# Designing a minibinder against an RNA pyrophosphohydrolase

A protein surface that mixes charged and nonpolar groups poses a chemical problem: a binder must cover the greasy patches without stripping water from charges it cannot partner. This site, on an RNA pyrophosphohydrolase from Burkholderiales, set arginine, lysine and histidine beside tyrosine and leucine, largely on loops and strands. All structures and binding effects described here were predicted by computation, and none was measured.

Target sequence: MDMMKTTSCGVLVLDPAGELLLCHATGSRYWDIPKGGVAGSEAGPQAAVREAREECGLRLEANELLDLGRFDYLRHKELLLYAVLMERFDTRQCVCVSTYVDRQGRVRPEMDAFRWAPFDDLQARCAPSLSSVLTGHLSLSSLLDDLLRAGKPKPAVFAFDATGKA

Starting binder, a helical protein of 87 residues: PAPEKSQEGLVEDAYEMLEIALFEYLSPAEADAYLAQVDALDSLRAQMRALLEIARELMERNPENREEIRPLYDYLEWVYEKYFAGQ

The predicted pose of the binder on its target:
């Protein structure tokens, strides 16, 4: 049976200085955005909100997201991307609550680091498939200009304290 | 409350992770051939098993990159054992 064509829903969190929030999957050589597949019957914006909460601890509202549309990404996967302009926050406030167990039996977060990255650093930080979308099929500088014209950056709200407790 | 990941979602995530790794270390033709093997399988359990085995083969064929690949293999092994092997 063929692999089903699927969609991962993700959010581009931009700051006013032209940087993008990235998260690092534990053990990966590449940085990623908060993203993942649709769960249950949720719509795209709800999936993006849930993934941002689970992977970086960021509390977003679906009605705050700008719909950027769909992008070819991988063999059987498309990205459905959203954007939000936020006040810069200290990424040490980010917490990933999804975990796995490594070969040594230790519980590890699925995302172990978070950073702001300038737009021109994305090709160096992200996997080629993702950087092709972010820098090849999008103009992040134009997106930032549009978001700044549309409104003020939103203050960050975090779902968990530093220990991962809500 | 957050919904739990389905077996479909776990395979989708694993497939993405392995696809990225295959194109990093292999020619496009060889990477596509591995992915086609996975695509041809008719159950999620079989697909997840194949992804894990391909990750193992990738490590074995690339000993100079083993430490970069090993976390992927370990994650896929954990997913397989936890969600697929004991069905």
């Amino acid at each position: 049976m063929d692999m089903m064509k699927t969609t991962s829903c993700g959010v581009l969190v931009l700051d006013p200085a032209g940087e993008l929030l990235l998260c690092h999957a534990t053990g990966s050589r590449y940085w990623d955005i908060p993203k993942g597949g649709v769960a249950g019957s949720e719509a795209g914006p709800q999936a993006a909100v849930r993934e941002a909460r689970e992977e970086c601890g960021l509390r977003l509202e679906a009605n705050e997201l700008l719909d950027l549309g769909r992008f070819d990404y991988l063999r059987h996967k498309e990205l459905l991307l959203y954007a939000v302009l936020m006040e810069r926050f200290d990424t040490r406030q980010c917490v990933c609550v999804s975990t796995y167990v490594d070969r040594q039996g230790r519980v590890r977060p699925e995302m172990d680091a978070f950073r702001w990255a300038p737009f021109d650093d994305l090709q160096a930080r992200c996997a080629p498939s993702l950087s092709s979308v972010l820098t090849g099929h999008l103009s992040l500088s134009s997106l930032l200009d549009d978001l700044l014209r549309a409104g003020k950056p939103k203050p960050a709200v975090f779902a968990f304290d530093a220990t991962g407790k809500a | 409350p957050a919904p739990e990941k389905s077996q479909e979602g776990l395979v989708e995530d694993a497939y993405e992770m392995l696809e990225i790794a295959l194109f990093e270390y292999l020619s496009p033709a060889e990477a596509d051939a591995y992915l086609a093997q996975v695509d041809a399988l008719d159950s999620l359990r079989a697909q997840m098993r194949a992804l894990l085995e391909i990750a193992r083969e990738l490590m074995e064929r690339n000993p100079e990159n083993r430490e970069e690949i090993r976390p992927l293999y370990d994650y896929l092994e954990w997913v397989y054992e936890k969600y697929f092997a004991g069905q």

Each candidate was made from the current lead, the best design up to that point, and compared with it. Changes always refer to binder residues.

## 1. Glu16Asp/Ala36Asp

Glu16, in helix 1, formed salt bridges with target Lys35 and Lys77 and touched target Tyr73 and Leu74, but lay near the like charge of target Asp32. Ala36, in helix 2, only grazed target Arg75.

The candidate was superior by the score and became the current lead. Asp16 kept the Leu74 contact and Lys77 bridge while leaving target Asp32 behind, and Asp36 gained a salt bridge to Arg75. Less repulsion, the added ion pair, or both could have helped.

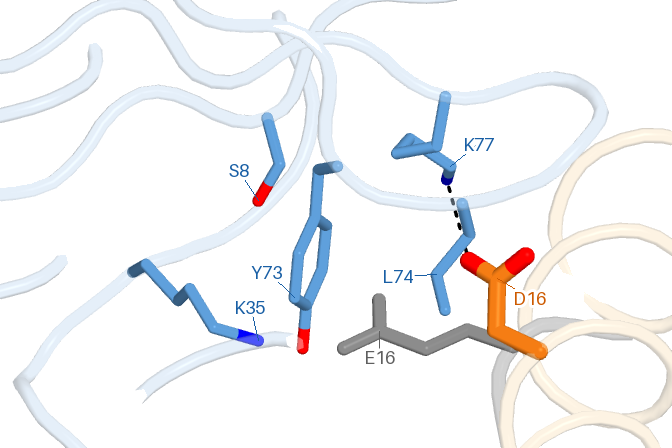
Glu16Asp near target Lys35, Tyr73, Leu74 and Lys77, with the old side chain gray, the new one orange and target residues blue. In every panel, a dashed line is a polar contact in that particular model; the description keeps to bonds found in a majority of the models.

## 2. Phe23Gln

Phe23, in helix 1, had no persistent contact with the target.

The score was essentially unchanged, and the change was not kept. Gln23 merely brushed target Leu74 and Ser129, probably too lightly to matter.

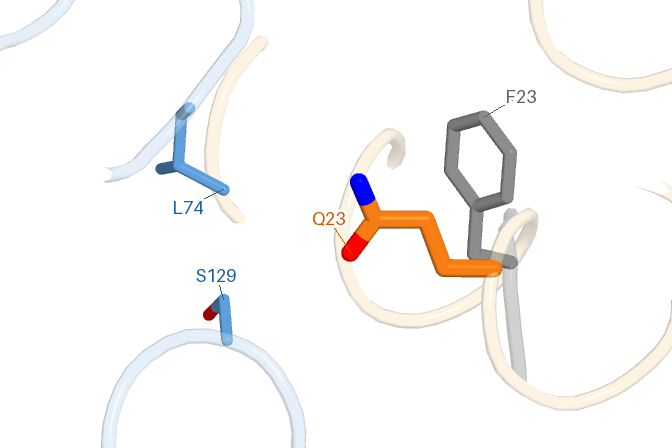
Phe23Gln beside target Leu74 and Ser129.

## 3. Glu12Gln/Arg45Ala

Glu12, in helix 1, rested against target Thr6, while Arg45, in helix 3, made no lasting target contact.

This candidate was about level with the current lead, which stayed. Gln12 touched target Met1 instead, and Ala45 remained off the interface. Neither original charge appeared essential.

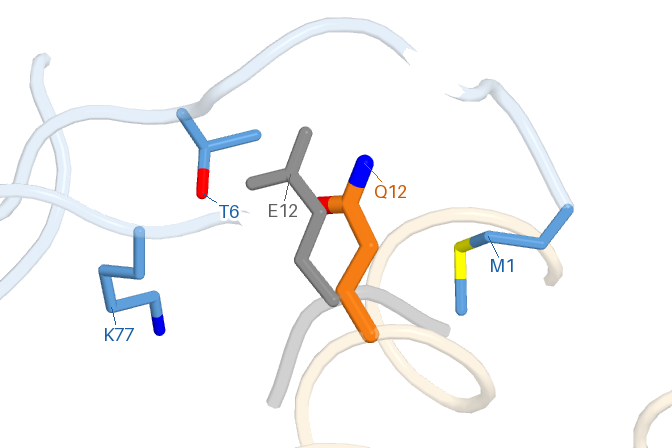
Glu12Gln with target Met1, Thr6 and Lys77.

## 4. Ile20Phe/Asp39Glu

Ile20, in helix 1, lay against target Tyr30. Asp39, in helix 2, touched target Met3, formed a salt bridge with Arg75 and hydrogen-bonded to His76.

By the score, the result was far inferior, and the complex could not be modelled reliably. Both replacements were larger and might have crowded the interface, but there were no dependable contacts to show it.

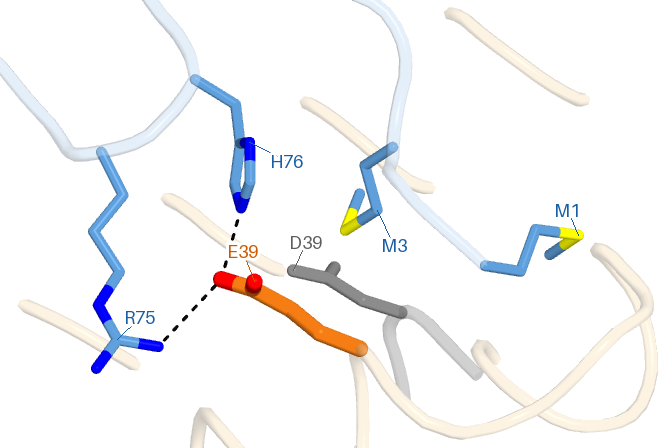
Asp39Glu among target Met1, Met3, Arg75 and His76.

## 5. Asp36Ser/Tyr75Leu

Binder Asp36 paired with target Arg75. Binder Tyr75, in helix 4, had no stable target contact in the current lead.

The candidate scored as inferior. Ser36 offered Arg75 a hydrogen bond in place of the salt bridge, binder Asp32 lost its backbone hydrogen bond with that arginine, and Leu75 made no steady contact. Giving up the ion pair was a plausible cost, though the leucine could have contributed.

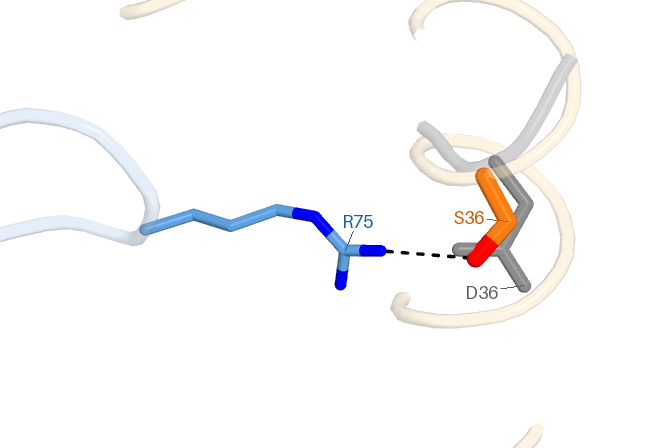
Asp36Ser next to target Arg75.

## 6. Asp32Leu/Asp39Gln

Both of these helix 2 aspartates formed salt bridges with target Arg75. Binder Asp32 also shared a backbone hydrogen bond with it, and Asp39 contacted target Met3 and His76.

The pair proved far inferior by the score, and no trustworthy binding arrangement emerged. Removing negative charge around the arginine probably undermined the interface, although the separate effects were unknown.

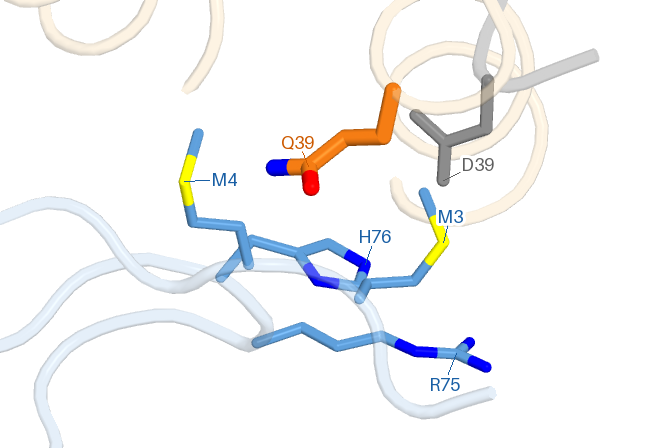
Asp39Gln with target Met3, Met4, Arg75 and His76.

## 7. Glu19Ile

Glu19, in helix 1, lay along target Leu74 and Arg75 and hydrogen-bonded to the Arg75 backbone.

This single change gave a far inferior score. Ile19 still touched Leu74 but lost hold of Arg75. A hydrocarbon side chain cannot accept a hydrogen bond, so it likely left the target backbone without a partner.

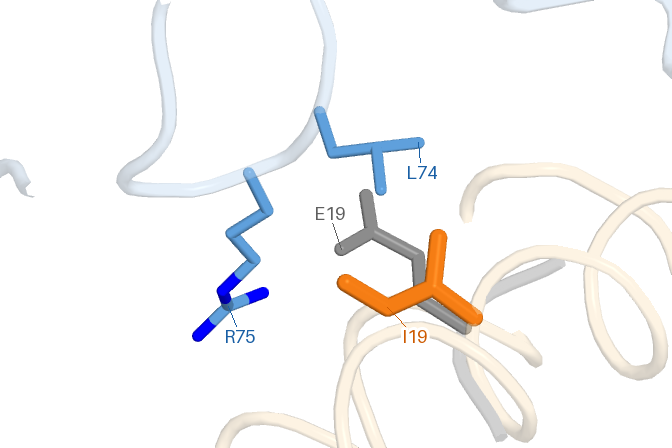
Glu19Ile against target Leu74 and Arg75.

## 8. Leu35His/Tyr73Gln

Leu35, in helix 2, pressed against target Arg75. Binder Tyr73, in helix 4, did not consistently touch the target.

The score placed this candidate as inferior. His35 still met Arg75 and Gln73 stayed off the interface, but binder Asp32 lost its backbone hydrogen bond. A polar ring may have suited the arginine less well than leucine, or losing the tyrosine may have disturbed the binder's own fold.

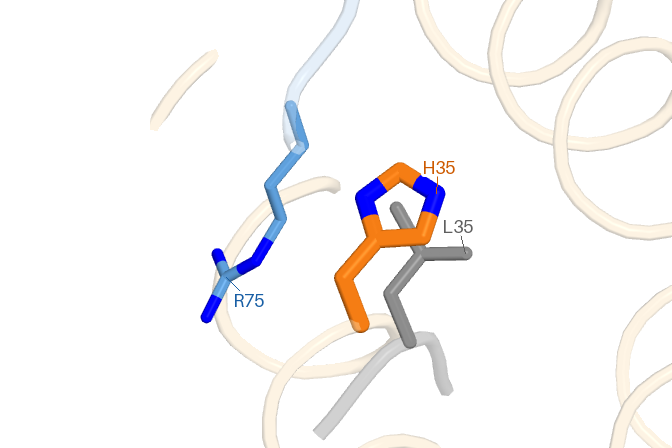
Leu35His beside target Arg75.

## 9. Glu19Gly/Glu77Gln

Glu19 contacted target Leu74 and Arg75, including the arginine's backbone. Glu77, in helix 4, formed a salt bridge with target Arg103.

Together the changes were far inferior by the score. Neither new residue kept a steady target contact. Like isoleucine, glycine could not supply the side-chain hydrogen bond, and it also tends to destabilize helices. The lost Arg103 bridge may have added to the cost.

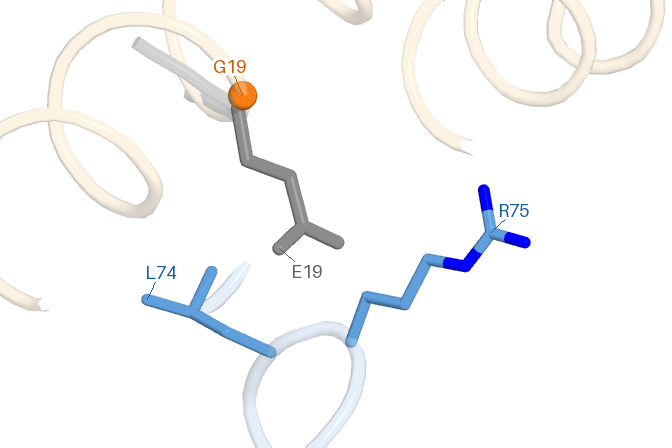
Glu19Gly near target Leu74 and Arg75.

## 10. Tyr15Arg

Tyr15, in helix 1, touched target Met3 and His76 and hydrogen-bonded to the histidine.

Arginine was inferior here by the score. It gave up those contacts and brought positive charge close to target Arg75, while binder Asp39 no longer packed against His76. Lost ring packing and charge repulsion were both likely causes.

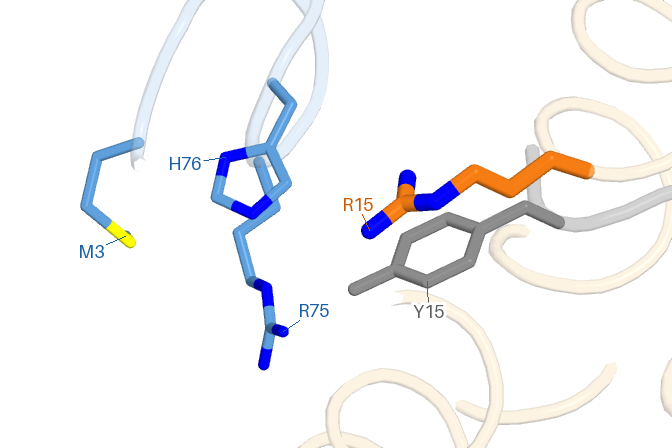
Tyr15Arg among target Met3, Arg75 and His76.

## 11. Tyr15Val/Asp36Tyr

Binder Tyr15 sat against target Met3 and His76, and binder Asp36 was paired with target Arg75.

The score was far inferior, and the binder's placement was too uncertain to read contacts. Valine lacks tyrosine's reach and hydroxyl, while tyrosine lacks aspartate's charge, so either change could have been responsible.

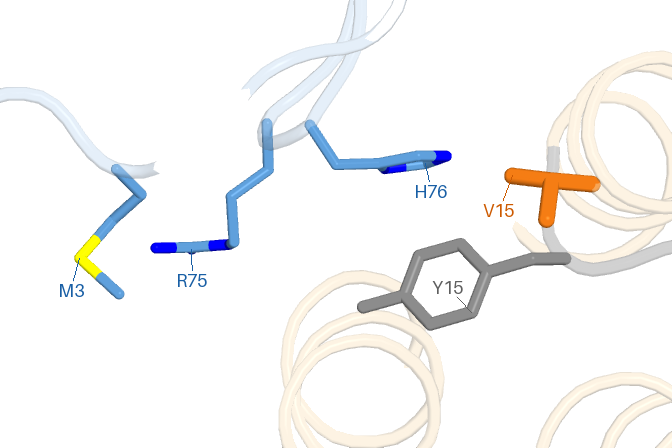
Tyr15Val with target Met3, Arg75 and His76.

## 12. Tyr25Leu/Leu35Ala

Tyr25, in helix 1, hydrogen-bonded to target Arg29, and Leu35 lay against target Arg75.

This candidate, too, was far inferior by the score. Leu25 lost contact with the target, whereas Ala35 still touched Arg75. The missing hydrogen bond or thinner cover over Arg75 might have mattered, but the contacts did not clearly explain so large a drop.

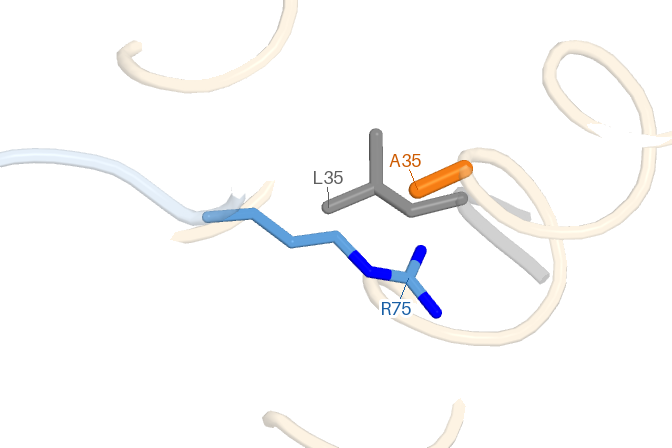
Leu35Ala next to target Arg75.

## 13. Asp16Gln

Binder Asp16 touched target Leu74 and formed a salt bridge with target Lys77.

Glutamine turned out far inferior by the score. It touched both residues and hydrogen-bonded to Lys77, though binder Asp39 lost its packing against target His76. A neutral amide was apparently a poor substitute for a carboxylate beside this lysine.

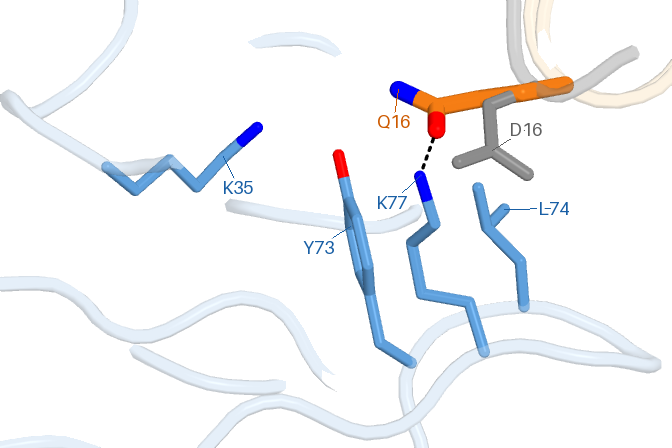
Asp16Gln near target Lys35, Tyr73, Leu74 and Lys77.

## 14. Glu19Gln/Leu35Phe

Binder Glu19 and Leu35 both lay against target Arg75, with Glu19 also bonding to its backbone and touching target Leu74.

The outcome was an inferior score. Gln19 preserved the glutamate's contacts and Phe35 still met Arg75, but binder Tyr25 and Asp32 lost hydrogen bonds to the target. Keeping the bond from position 19 may explain why the drop was milder than with isoleucine or glycine. The remaining cost could have come from lost charge or added bulk.

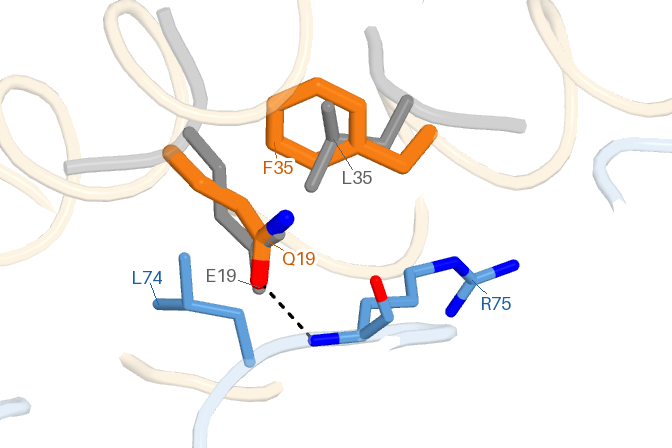
Glu19Gln/Leu35Phe around target Leu74 and Arg75.

## 15. Asp16Glu/Asp36Glu

Binder Asp16 and Asp36 formed salt bridges with target Lys77 and Arg75, respectively.

Lengthening both was inferior by the score. Glu16 regained target Lys35 and Tyr73 but again approached target Asp32, while Glu36 scarcely reached Arg75. Binder Tyr25 and Glu68 also lost their polar links to target Arg29. Since the charges were unchanged, their placement probably made the difference.

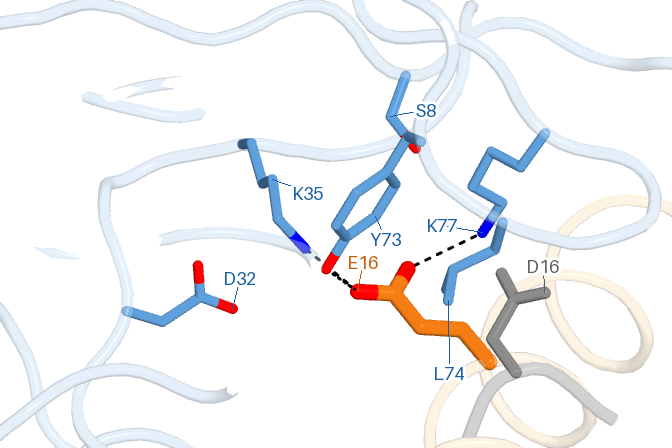
Asp16Glu with target Asp32, Lys35, Tyr73, Leu74 and Lys77.

## 16. Trp78Val

Trp78, in helix 4, rested on target Val101.

Valine was superior by the score, making this the current lead. Val78 lay against target Arg103, and binder Tyr75 settled onto target Tyr100. Removing the bulky indole may have let helix 4 fit this surface better.

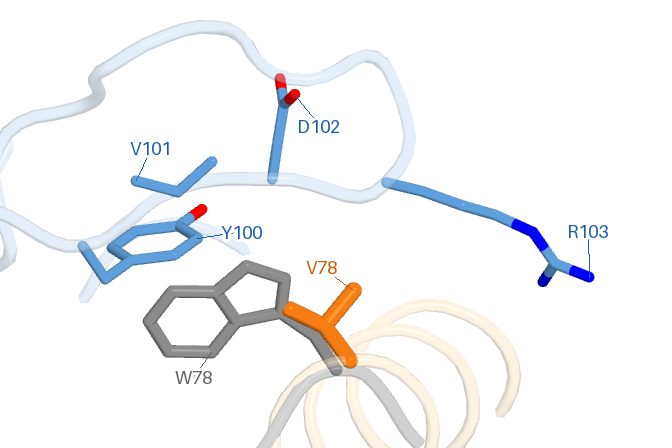
Trp78Val beside target Tyr100, Val101, Asp102 and Arg103.

## 17. Phe23Gln/Glu24Phe

In helix 1, Phe23 had no lasting target contact, while Glu24 formed a salt bridge with target Arg29 and a hydrogen bond with target Tyr30.

The combination earned a superior score and became the current lead. Phe24 nestled among target Arg29, Tyr30, Ala127 and Pro128. Gln23 touched Pro128 and hydrogen-bonded to the side chain and backbone of target Ser129.

Phe23Gln alone had made little difference earlier, so the aromatic ring probably helped by covering this partly nonpolar patch, perhaps also positioning the glutamine. Glu24Phe was never tested alone.

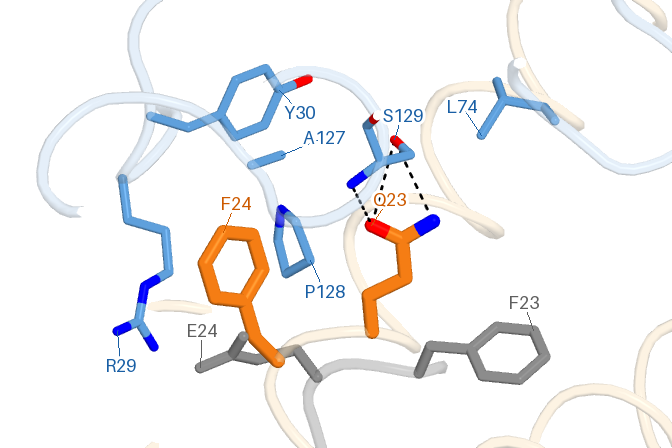
Phe23Gln/Glu24Phe among target Arg29, Tyr30, Ala127, Pro128 and Ser129.

## 18. Leu35Ile/Val78Ala

Binder Leu35 touched target Arg75, and binder Val78 touched target Arg103.

Against the current lead, the candidate was inferior by the score. Ile35 kept its contact, but Ala78 no longer held Arg103, and binder Tyr15 and Asp39 each lost an interaction with target His76. Alanine may have been too small, or isoleucine's branching may have disturbed helix 2.

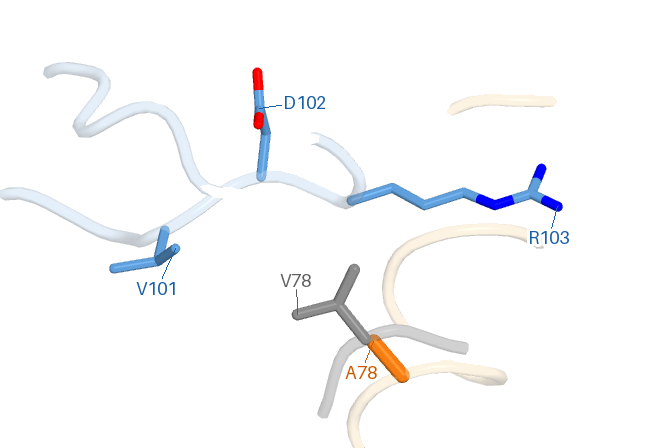
Val78Ala near target Val101, Asp102 and Arg103.

## What this target wants from a binder

The best design was candidate 17, carrying Glu16Asp/Phe23Gln/Glu24Phe/Ala36Asp/Trp78Val. It was far superior to the start by the score, and its interface was predicted with confidence.

Final sequence: PAPEKSQEGLVEDAYDMLEIALQFYLSPAEADAYLDQVDALDSLRAQMRALLEIARELMERNPENREEIRPLYDYLEVVYEKYFAGQ

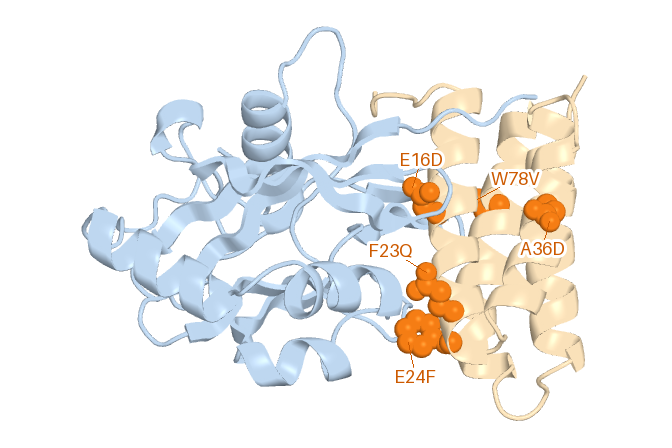
The final complex, with the target pale blue, the binder pale orange and side chains that differ from the start shown as orange spheres.

The predictions favored short acidic side chains around target Arg75, supplied by binder Asp32, Asp36 and Asp39, with Leu35 lying against it. They also favored a long hydrogen-bond acceptor at binder position 19, preferably glutamate, to meet that arginine's backbone. Binder Asp16 paired with target Lys77 while avoiding target Asp32, and binder Tyr15 gave target His76 a ring and a hydrogen bond.

Further along helix 1, the preferred pairing was a polar Gln23 facing target Ser129 and an aromatic Phe24 over target Tyr30 and Pro128. In helix 4, a medium-sized nonpolar residue was favored at position 78. Binder Glu68 paired with target Arg29, and binder Asp74 and Glu77 with target Arg103, though these bridges were not tested individually.

The clearest things to avoid, by prediction, were a neutral amide at binder position 16, isoleucine at 19, arginine at 15 and tryptophan at 78. Paired changes also argued against neutralizing or lengthening the aspartates around target Arg75, or replacing binder Leu35.